# Shaping a minibinder against TcsR

The binder covers a mostly helical surface of TcsR, an RNA polymerase sigma factor from Paraclostridium sordellii, where hydrophobic side chains lie among polar and charged ones.

Target sequence: MSNLYESIRKYKCGYIEEILNILDMFDPLLNKFQRNSCYEDMKSELSLFMFNLIDNFPLEKDCFKEDKFIINYIYKALKNKFIQVNKLHQKIKSCESNIDIVALNNCDYSNLLSFVIFEDIIKDLTQNEKNIIRKIYLDRLRESEISRELNISRQAVNKTHLRALEKLKKLIN

Starting binder, 64 residues: MFRRFDDEEDEEIYREIERLLDALGASNNPRIRRRFRRLLRNSSRRQIEILLRILRDILKISRR

In silico complex, binder last:
Amino acid sequence: MSNLYESIRKYKCGYIEEILNILDMFDPLLNKFQRNSCYEDMKSELSLFMFNLIDNFPLEKDCFKEDKFIINYIYKALKNKFIQVNKLHQKIKSCESNIDIVALNNCDYSNLLSFVIFEDIIKDLTQNEKNIIRKIYLDRLRESEISRELNISRQAVNKTHLRALEKLKKLIN
Amino acid sequence: MFRRFDDEEDEEIYREIERLLDALGASNNPRIRRRFRRLLRNSSRRQIEILLRILRDILKISRR
Repeated sequence: MSNLYESIRKYKCGYIEEILNILDMFDPLLNKFQRNSCYEDMKSELSLFMFNLIDNFPLEKDCFKEDKFIINYIYKALKNKFIQVNKLHQKIKSCESNIDIVALNNCDYSNLLSFVIFEDIIKDLTQNEKNIIRKIYLDRLRESEISRELNISRQAVNKTHLRALEKLKKLIN
Repeated sequence: MFRRFDDEEDEEIYREIERLLDALGASNNPRIRRRFRRLLRNSSRRQIEILLRILRDILKISRR
């Protein structure tokens, strides 16, 4: 029963804290956009854009009863905004327009589909374990990069990673 | 011709996942095998590759 459609509906009905849960679901994608940008505030800009997108989300459309269509809609909107913002800041900084849009496209649909399948697989992990697993397998971050992002030791990242894998192993058996 | 090539690549990926499940001790649980077959039928090539990475890492921690 828990799904992205219900989270957006709850937010629009006054459960304001639901926006944090929705943003957390897209945090791996926002981090990827930040890494592919030379603009230091890209993640903040996209987060604000996403807040406004959710606030105005057209839930009345029947296709949005399935989470995969919601995820795709949000993803495409974020990608278009990323391109717009990145272009603007490349012009301001006299940067080369050499951002690899093709590399972003090659990964984006996989991330959307992987998000749906992956969240079902990891649903019983703790929040910290889910966060680490998403960063390693969806975002393809190294443990050292995760350690820097979360401001925790590499040992803590590795320990959480191994605990998550042990839990997933028990589900397979 | 091209359809057959794609089918053979998909079959190789399925065999790799079967080998990983066998190595993890799931070979005697037909419910788990049916669940993975259903998941693979509904997943893209990219999703299957992510699943393979997870299974390989689980196997690594099991073997040392």

Nothing here is measured experimentally; structures and binding effects alike are computed predictions. Substitutions are always in the binder, and each design is compared with the current lead, initially the starting binder.

## L39W, R46T, S62Y

True or false: L39W, R46T and S62Y strengthen binding? False; predicted binding is essentially unchanged, and they are dropped. Binder L39 rests against target I117, S62 hydrogen-bonds to target K169, and R46 has no stable partner. The new design cannot be placed reliably, so what its rings touch is unknown.

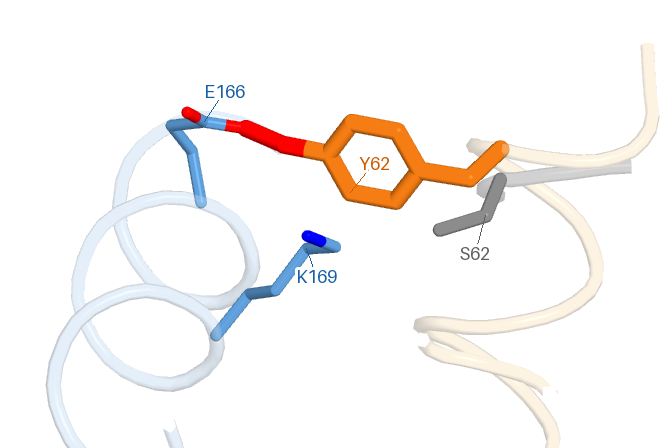
S62Y near target E166 and K169, with the old side chain gray, the new one orange and target residues blue. Throughout, dashed lines are the polar contacts of just the one model drawn; only those that persist from model to model count as bonds in the text.

## L24F, I32V, Q47S

Do L24F, I32V and Q47S make a weaker binder? Yes, slightly weaker in prediction, so the lead stands. Binder L24 grazes target I172 and N173, I32 lies against both, and Q47 meets target S114 and I117. Shortening the latter two side chains may cost packing, but the new arrangement is uncertain.

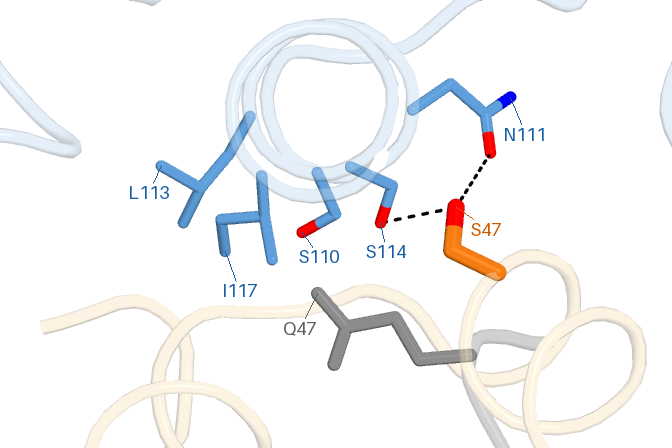
Q47S near target S114 and I117.

## Q47R, I54L, S62E

Should you expect Q47R, I54L and S62E to boost binding? No, expect a decline. They alter the binder's third helix where it meets target S114, I117, Y137 and K169. Without a dependable model, the contacts cannot single out a cause.

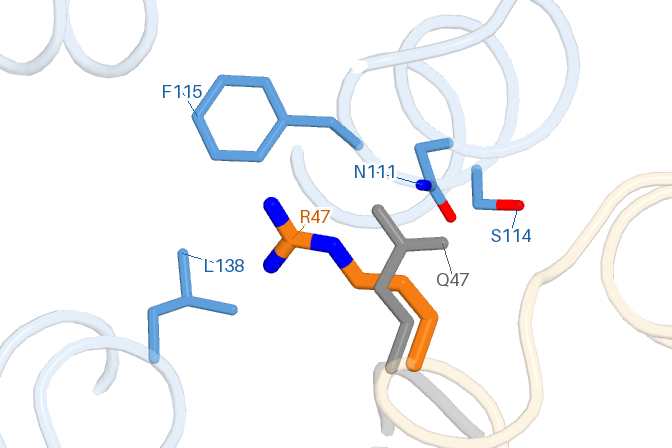
Q47R near target S114, F115 and L138, with the old binder overlaid on the new pose.

## L21M, I54M, D57S

Is it true that L21M, I54M and D57S strengthen binding? No; predicted binding weakens. Binder L21 only skims target I172, while I54 and D57 both contact target Y137, D57 with a hydrogen bond. Serine may be too short to keep that bond, though the new contacts are unresolved.

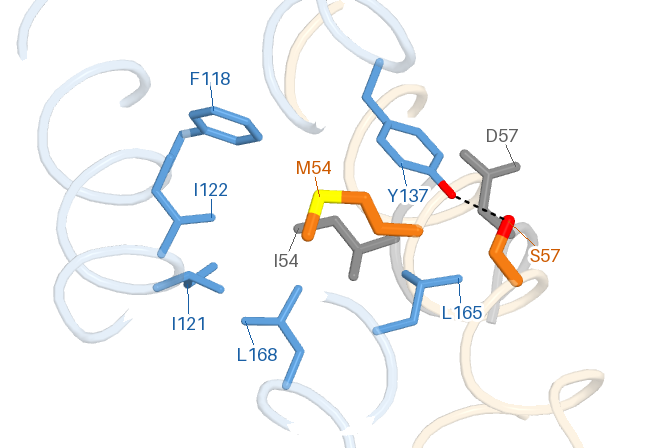
I54M and D57S near target F118, Y137 and L165.

## R4D, Q47E, S62A

Is the binder weaker with R4D, Q47E and S62A? Not weaker, just equivalent in prediction, so the lead stays. In a shifted pose, binder D4 forms a salt bridge with target R35, and E47 hydrogen-bonds to the target backbone at F115, V116 and I117. Binder A62 touches target K169 without serine's hydrogen bond. Gains and losses may cancel.

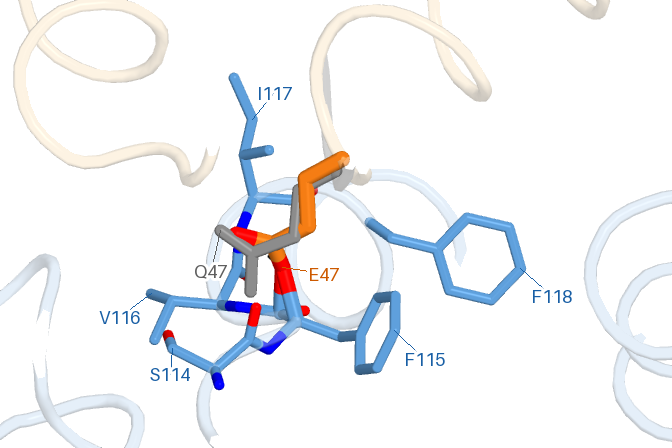
Q47E near target F115, V116 and I117, with the old binder overlaid on the new pose.

## S44N, I54L, I61V

Should S44N, I54L and I61V boost binding? Yes, a slight boost is predicted, and this becomes the current lead. The pose shifts, and binder loop residue N44 hydrogen-bonds to target N111, where serine had no lasting contact. The longer amide may explain the gain, since binder L54 still meets target Y137, and V61 still meets target L165 and E166.

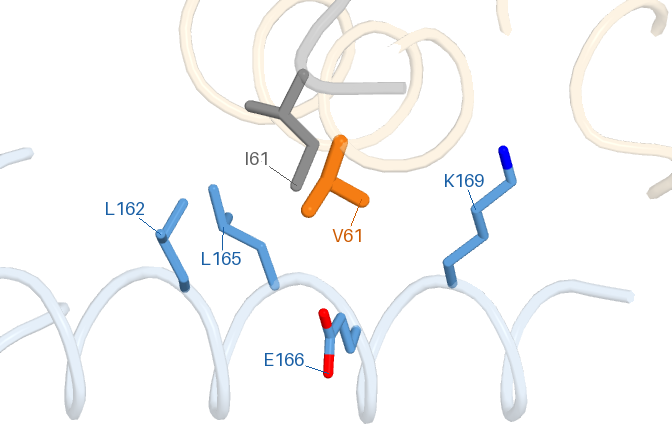
I61V near target L165 and E166.

## F2L, R53Y, R63Q

True or false: F2L, R53Y and R63Q strengthen binding? False; computed binding hardly moves, and none is kept. Binder Y53 leans on target Y137 as arginine did, while L2 and Q63 merely brush the target. The hydrogen bond from binder N44 to target N111 disappears, perhaps offset by new contacts elsewhere.

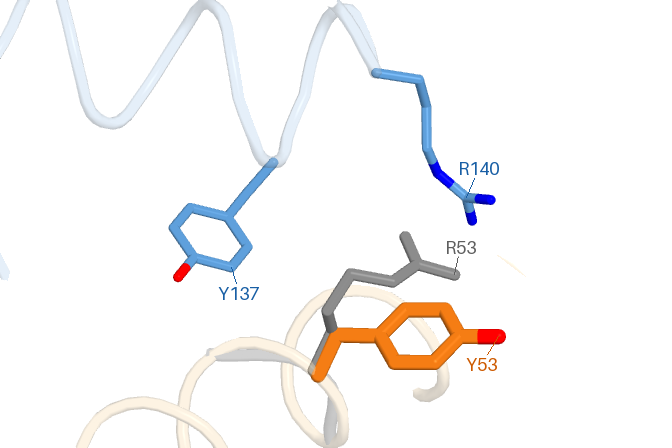
R53Y near target Y137 and R140, with the old binder overlaid on the new pose.

## I32A, N42E, S43A

Might I32A, N42E and S43A weaken the binder? Yes, it is predicted to be weaker. In the current lead, I32 contacts target I172, N42 contacts target S110 and L113, and S43 grazes target S114. Alanine at binder position 32 may sacrifice hydrophobic contact, but no reliable structure confirms this.

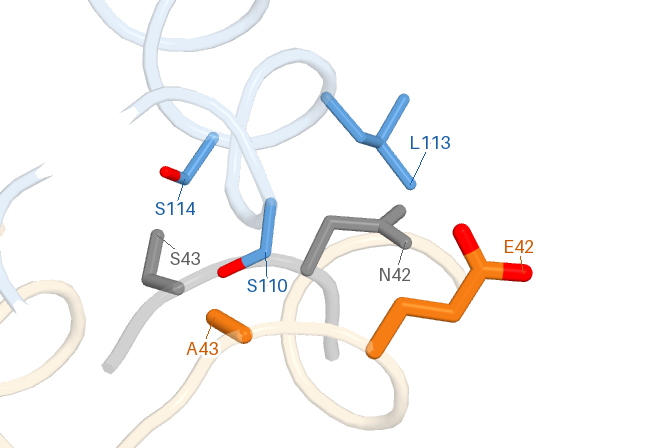
N42E and S43A near target S110, L113 and S114.

## N42E, Q47Y, I58V

Would you expect a boost from N42E, Q47Y and I58V? Yes, a large one is predicted, making this the current lead. Binder Q47 hydrogen-bonded to target S114; Y47 instead nestles against target S114, F115, F118 and L138. An aromatic ring suits this largely hydrophobic patch and plausibly contributes, although its effect is not isolated.

Binder V58 adds contact with target L165, while E42 touches the target only lightly. Nearby, binder N44 gains a hydrogen bond to target S114, and R46 gains one to the target backbone at L138.

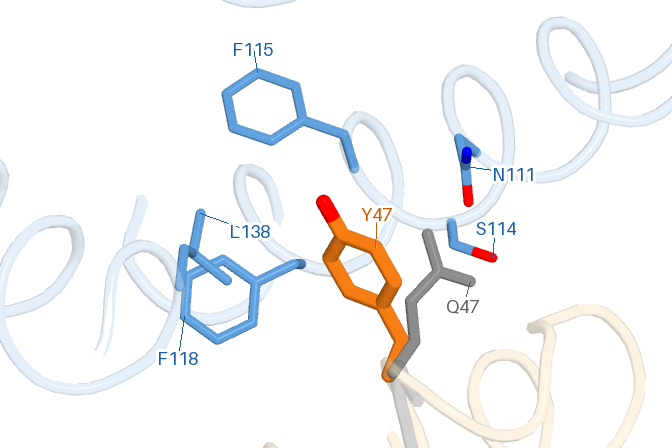
Q47Y near target F115, F118 and L138, with the old binder overlaid on the new pose.

## R35M, L54I, R63Q

Is it true that R35M, L54I and R63Q improve binding? No; predicted binding is probably weaker, and the lead stands. Binder M35 touches target M1 but, being neutral, loses arginine's salt bridge to target D120, a possible cost. Binder I54 trades target L168 for F118 while keeping Y137. Position 63 of the binder remains unengaged.

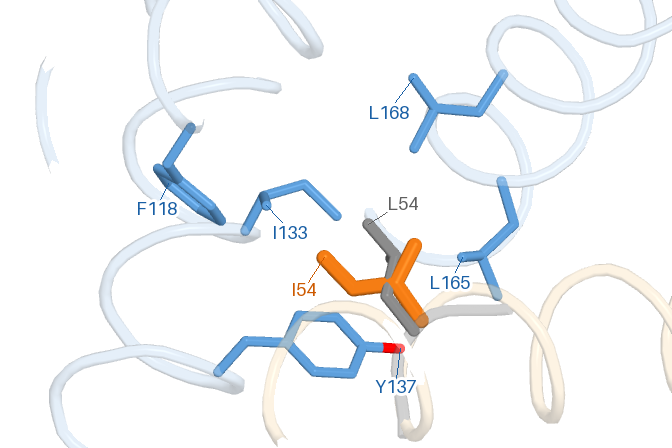
L54I near target F118, Y137 and L168.

## S43A, Y47Q, L59Y

Do S43A, Y47Q and L59Y give a weaker binder? Yes, according to the prediction. Binder Q47 hydrogen-bonds to target S110, N111 and S114 but abandons F115, F118 and L138, suggesting that these bonds cannot replace the ring's packing. Binder A43 loosens contact with target S114, and Y59, like leucine, only skims target K169.

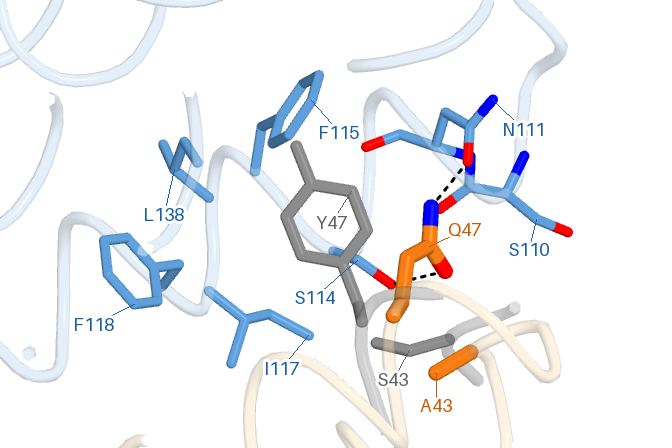
Y47Q and S43A near target N111, S114, F115 and F118.

## I32V, L39I, L54I

Should you expect I32V, L39I and L54I to boost binding? Yes, a boost is predicted, and this becomes the current lead. Binder V32 settles against target I172 and N173, where isoleucine made only glancing contact. Binder I39 keeps target I117 and I121, and I54 keeps target Y137.

Elsewhere, binder A26 reaches target I172, and R35 exchanges its salt bridge for hydrogen bonds to the target backbone at K170 and L171. Together, these modest changes in shape may seat the binder better against the target's C-terminal end.

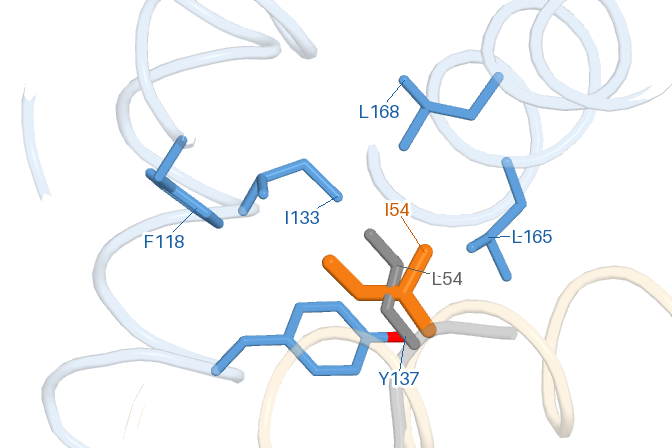
L54I near target F118, Y137 and L168.

## A26I, R46W, S62Y

True or false: A26I, R46W and S62Y strengthen binding? False; predicted binding gets far weaker. Binder A26 sits against target I172, R46 bonds to the target backbone at L138, and S62 brushes target K169. Bulkier residues may crowd the interface or break that bond, but the new pose is too uncertain to tell.

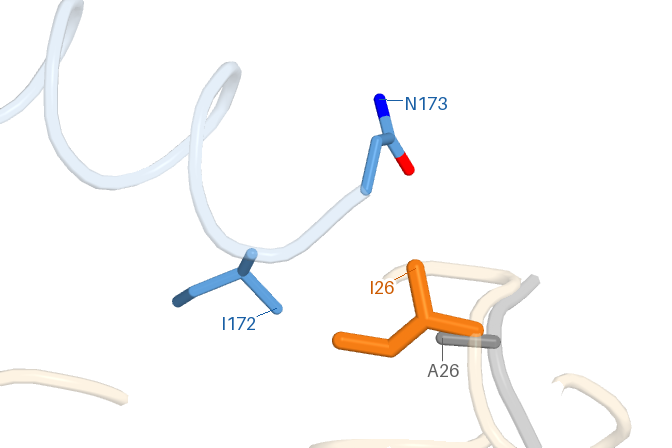
A26I near target I172 and N173.

## E11R, R35E, Y47E

Is the binder weaker with E11R, R35E and Y47E? Yes, far weaker in prediction. Binder E35 loses arginine's bonds to target K170 and L171. Binder E47 hydrogen-bonds to the target backbone but gives up packing against target F115, F118 and L138, a patch likely ill suited to a charge. Binder position 11 stays out of steady contact.

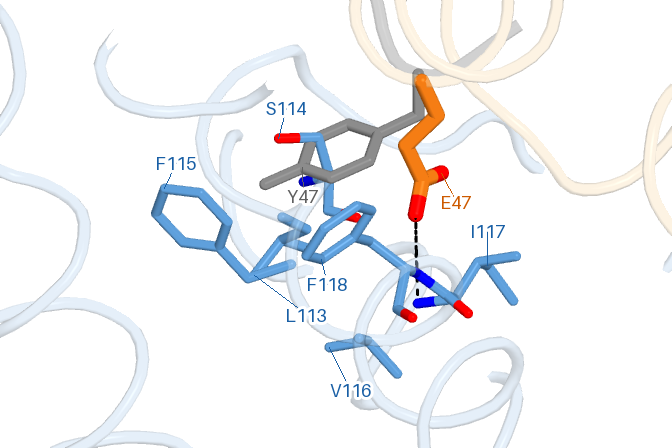
Y47E near target S114, I117 and F118, with the old binder overlaid on the new pose.

## E11R, N44S, Y47E

Should E11R, N44S and Y47E boost binding? No, expect a steep decline. Binder S44 loses asparagine's bonds to target N111 and S114, and E47 again finds backbone partners instead of covering target F118 and L138. Binder R35 is retained this time, which points toward Y47E as a shared cause without proving it.

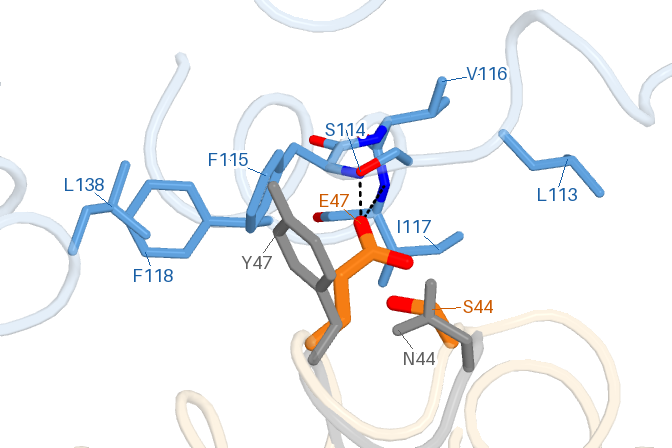
Y47E and N44S near target S114, F115, F118 and L138.

## S43L, N44Q, V58D

Is it true that S43L, N44Q and V58D strengthen binding? No; predicted binding falls sharply. Binder S43 grazes target S114 and I117, N44 bonds to target N111 and S114, and V58 rests against target K169. Glutamine may misalign the loop's bonds, and aspartate may disturb the helix or its packing, but no trustworthy pose tests either idea.

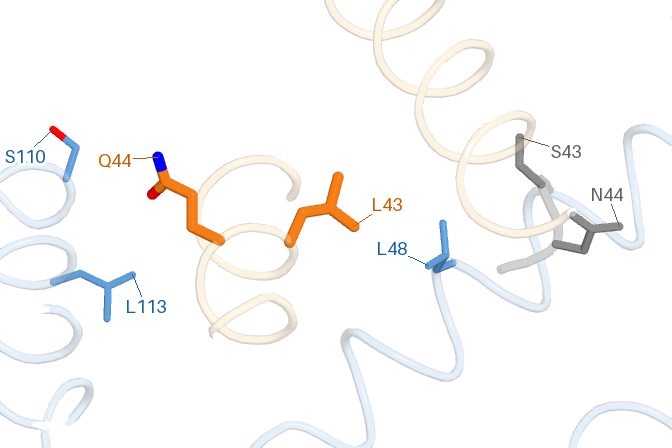
N44Q and S43L near target L48, S110 and L113, with the old binder overlaid on the new pose.

## Y47M, I50M, R53M

Do Y47M, I50M and R53M make a weaker binder? Yes, weaker binding is predicted. Binder M47 keeps target S114 and F118 but loses F115 and L138. Binder M50 loses target F118, and M53 cannot make arginine's bonds to the target backbone at I136 and Y137. Hydrophobicity alone seems insufficient here.

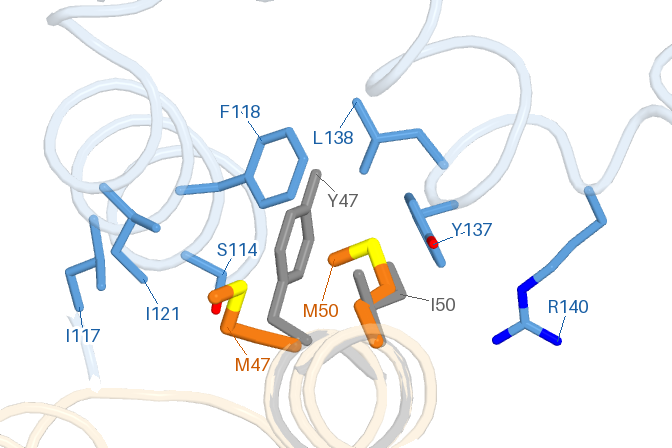
Y47M and I50M near target F118, Y137 and L138.

## What TcsR wants from a binder

The best design carries I32V, L39I, N42E, S44N, Q47Y, I58V and I61V, with position 54 back at isoleucine. It is predicted to bind far better than the start.

Its sequence: MFRRFDDEEDEEIYREIERLLDALGASNNPRVRRRFRRILRESNRRYIEILLRILRDVLKVSRR

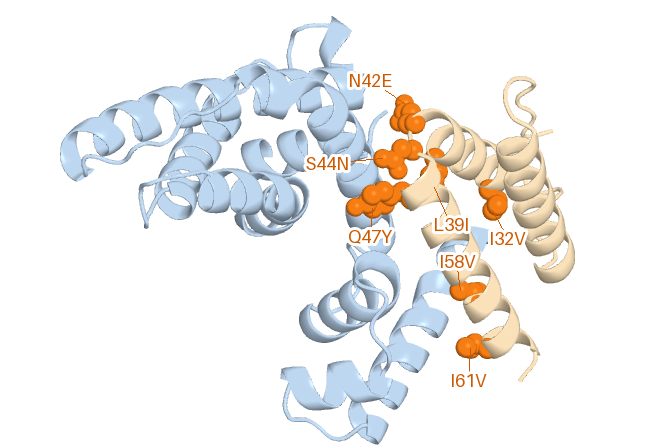
The whole final complex, with the target pale blue, the binder pale orange and side chains that differ from the start as orange spheres.

Because substitutions come in groups, preferences at single positions are inferences. The predictions favor tyrosine at binder position 47, spanning target F115, F118 and L138. Along the same helix, they favor branched hydrophobic residues: I50 and I54 around target Y137, and V58 and V61 against target K169 and L165, respectively. Compact binder A26 and V32 fit beside target I172, while I39 covers target I117 and I121.

Around this packing, the favored design places hydrogen bonds from binder N44 to target N111 and S114, from binder D57 to target Y137, and from binder R35, R46 and R53 to the target backbone. Once this interface is in place, the predictions disfavor designs that replace the binder's Y47 ring, put acidic residues at its positions 35 or 58, change N44, or add bulk at 26, 46 and 62 together.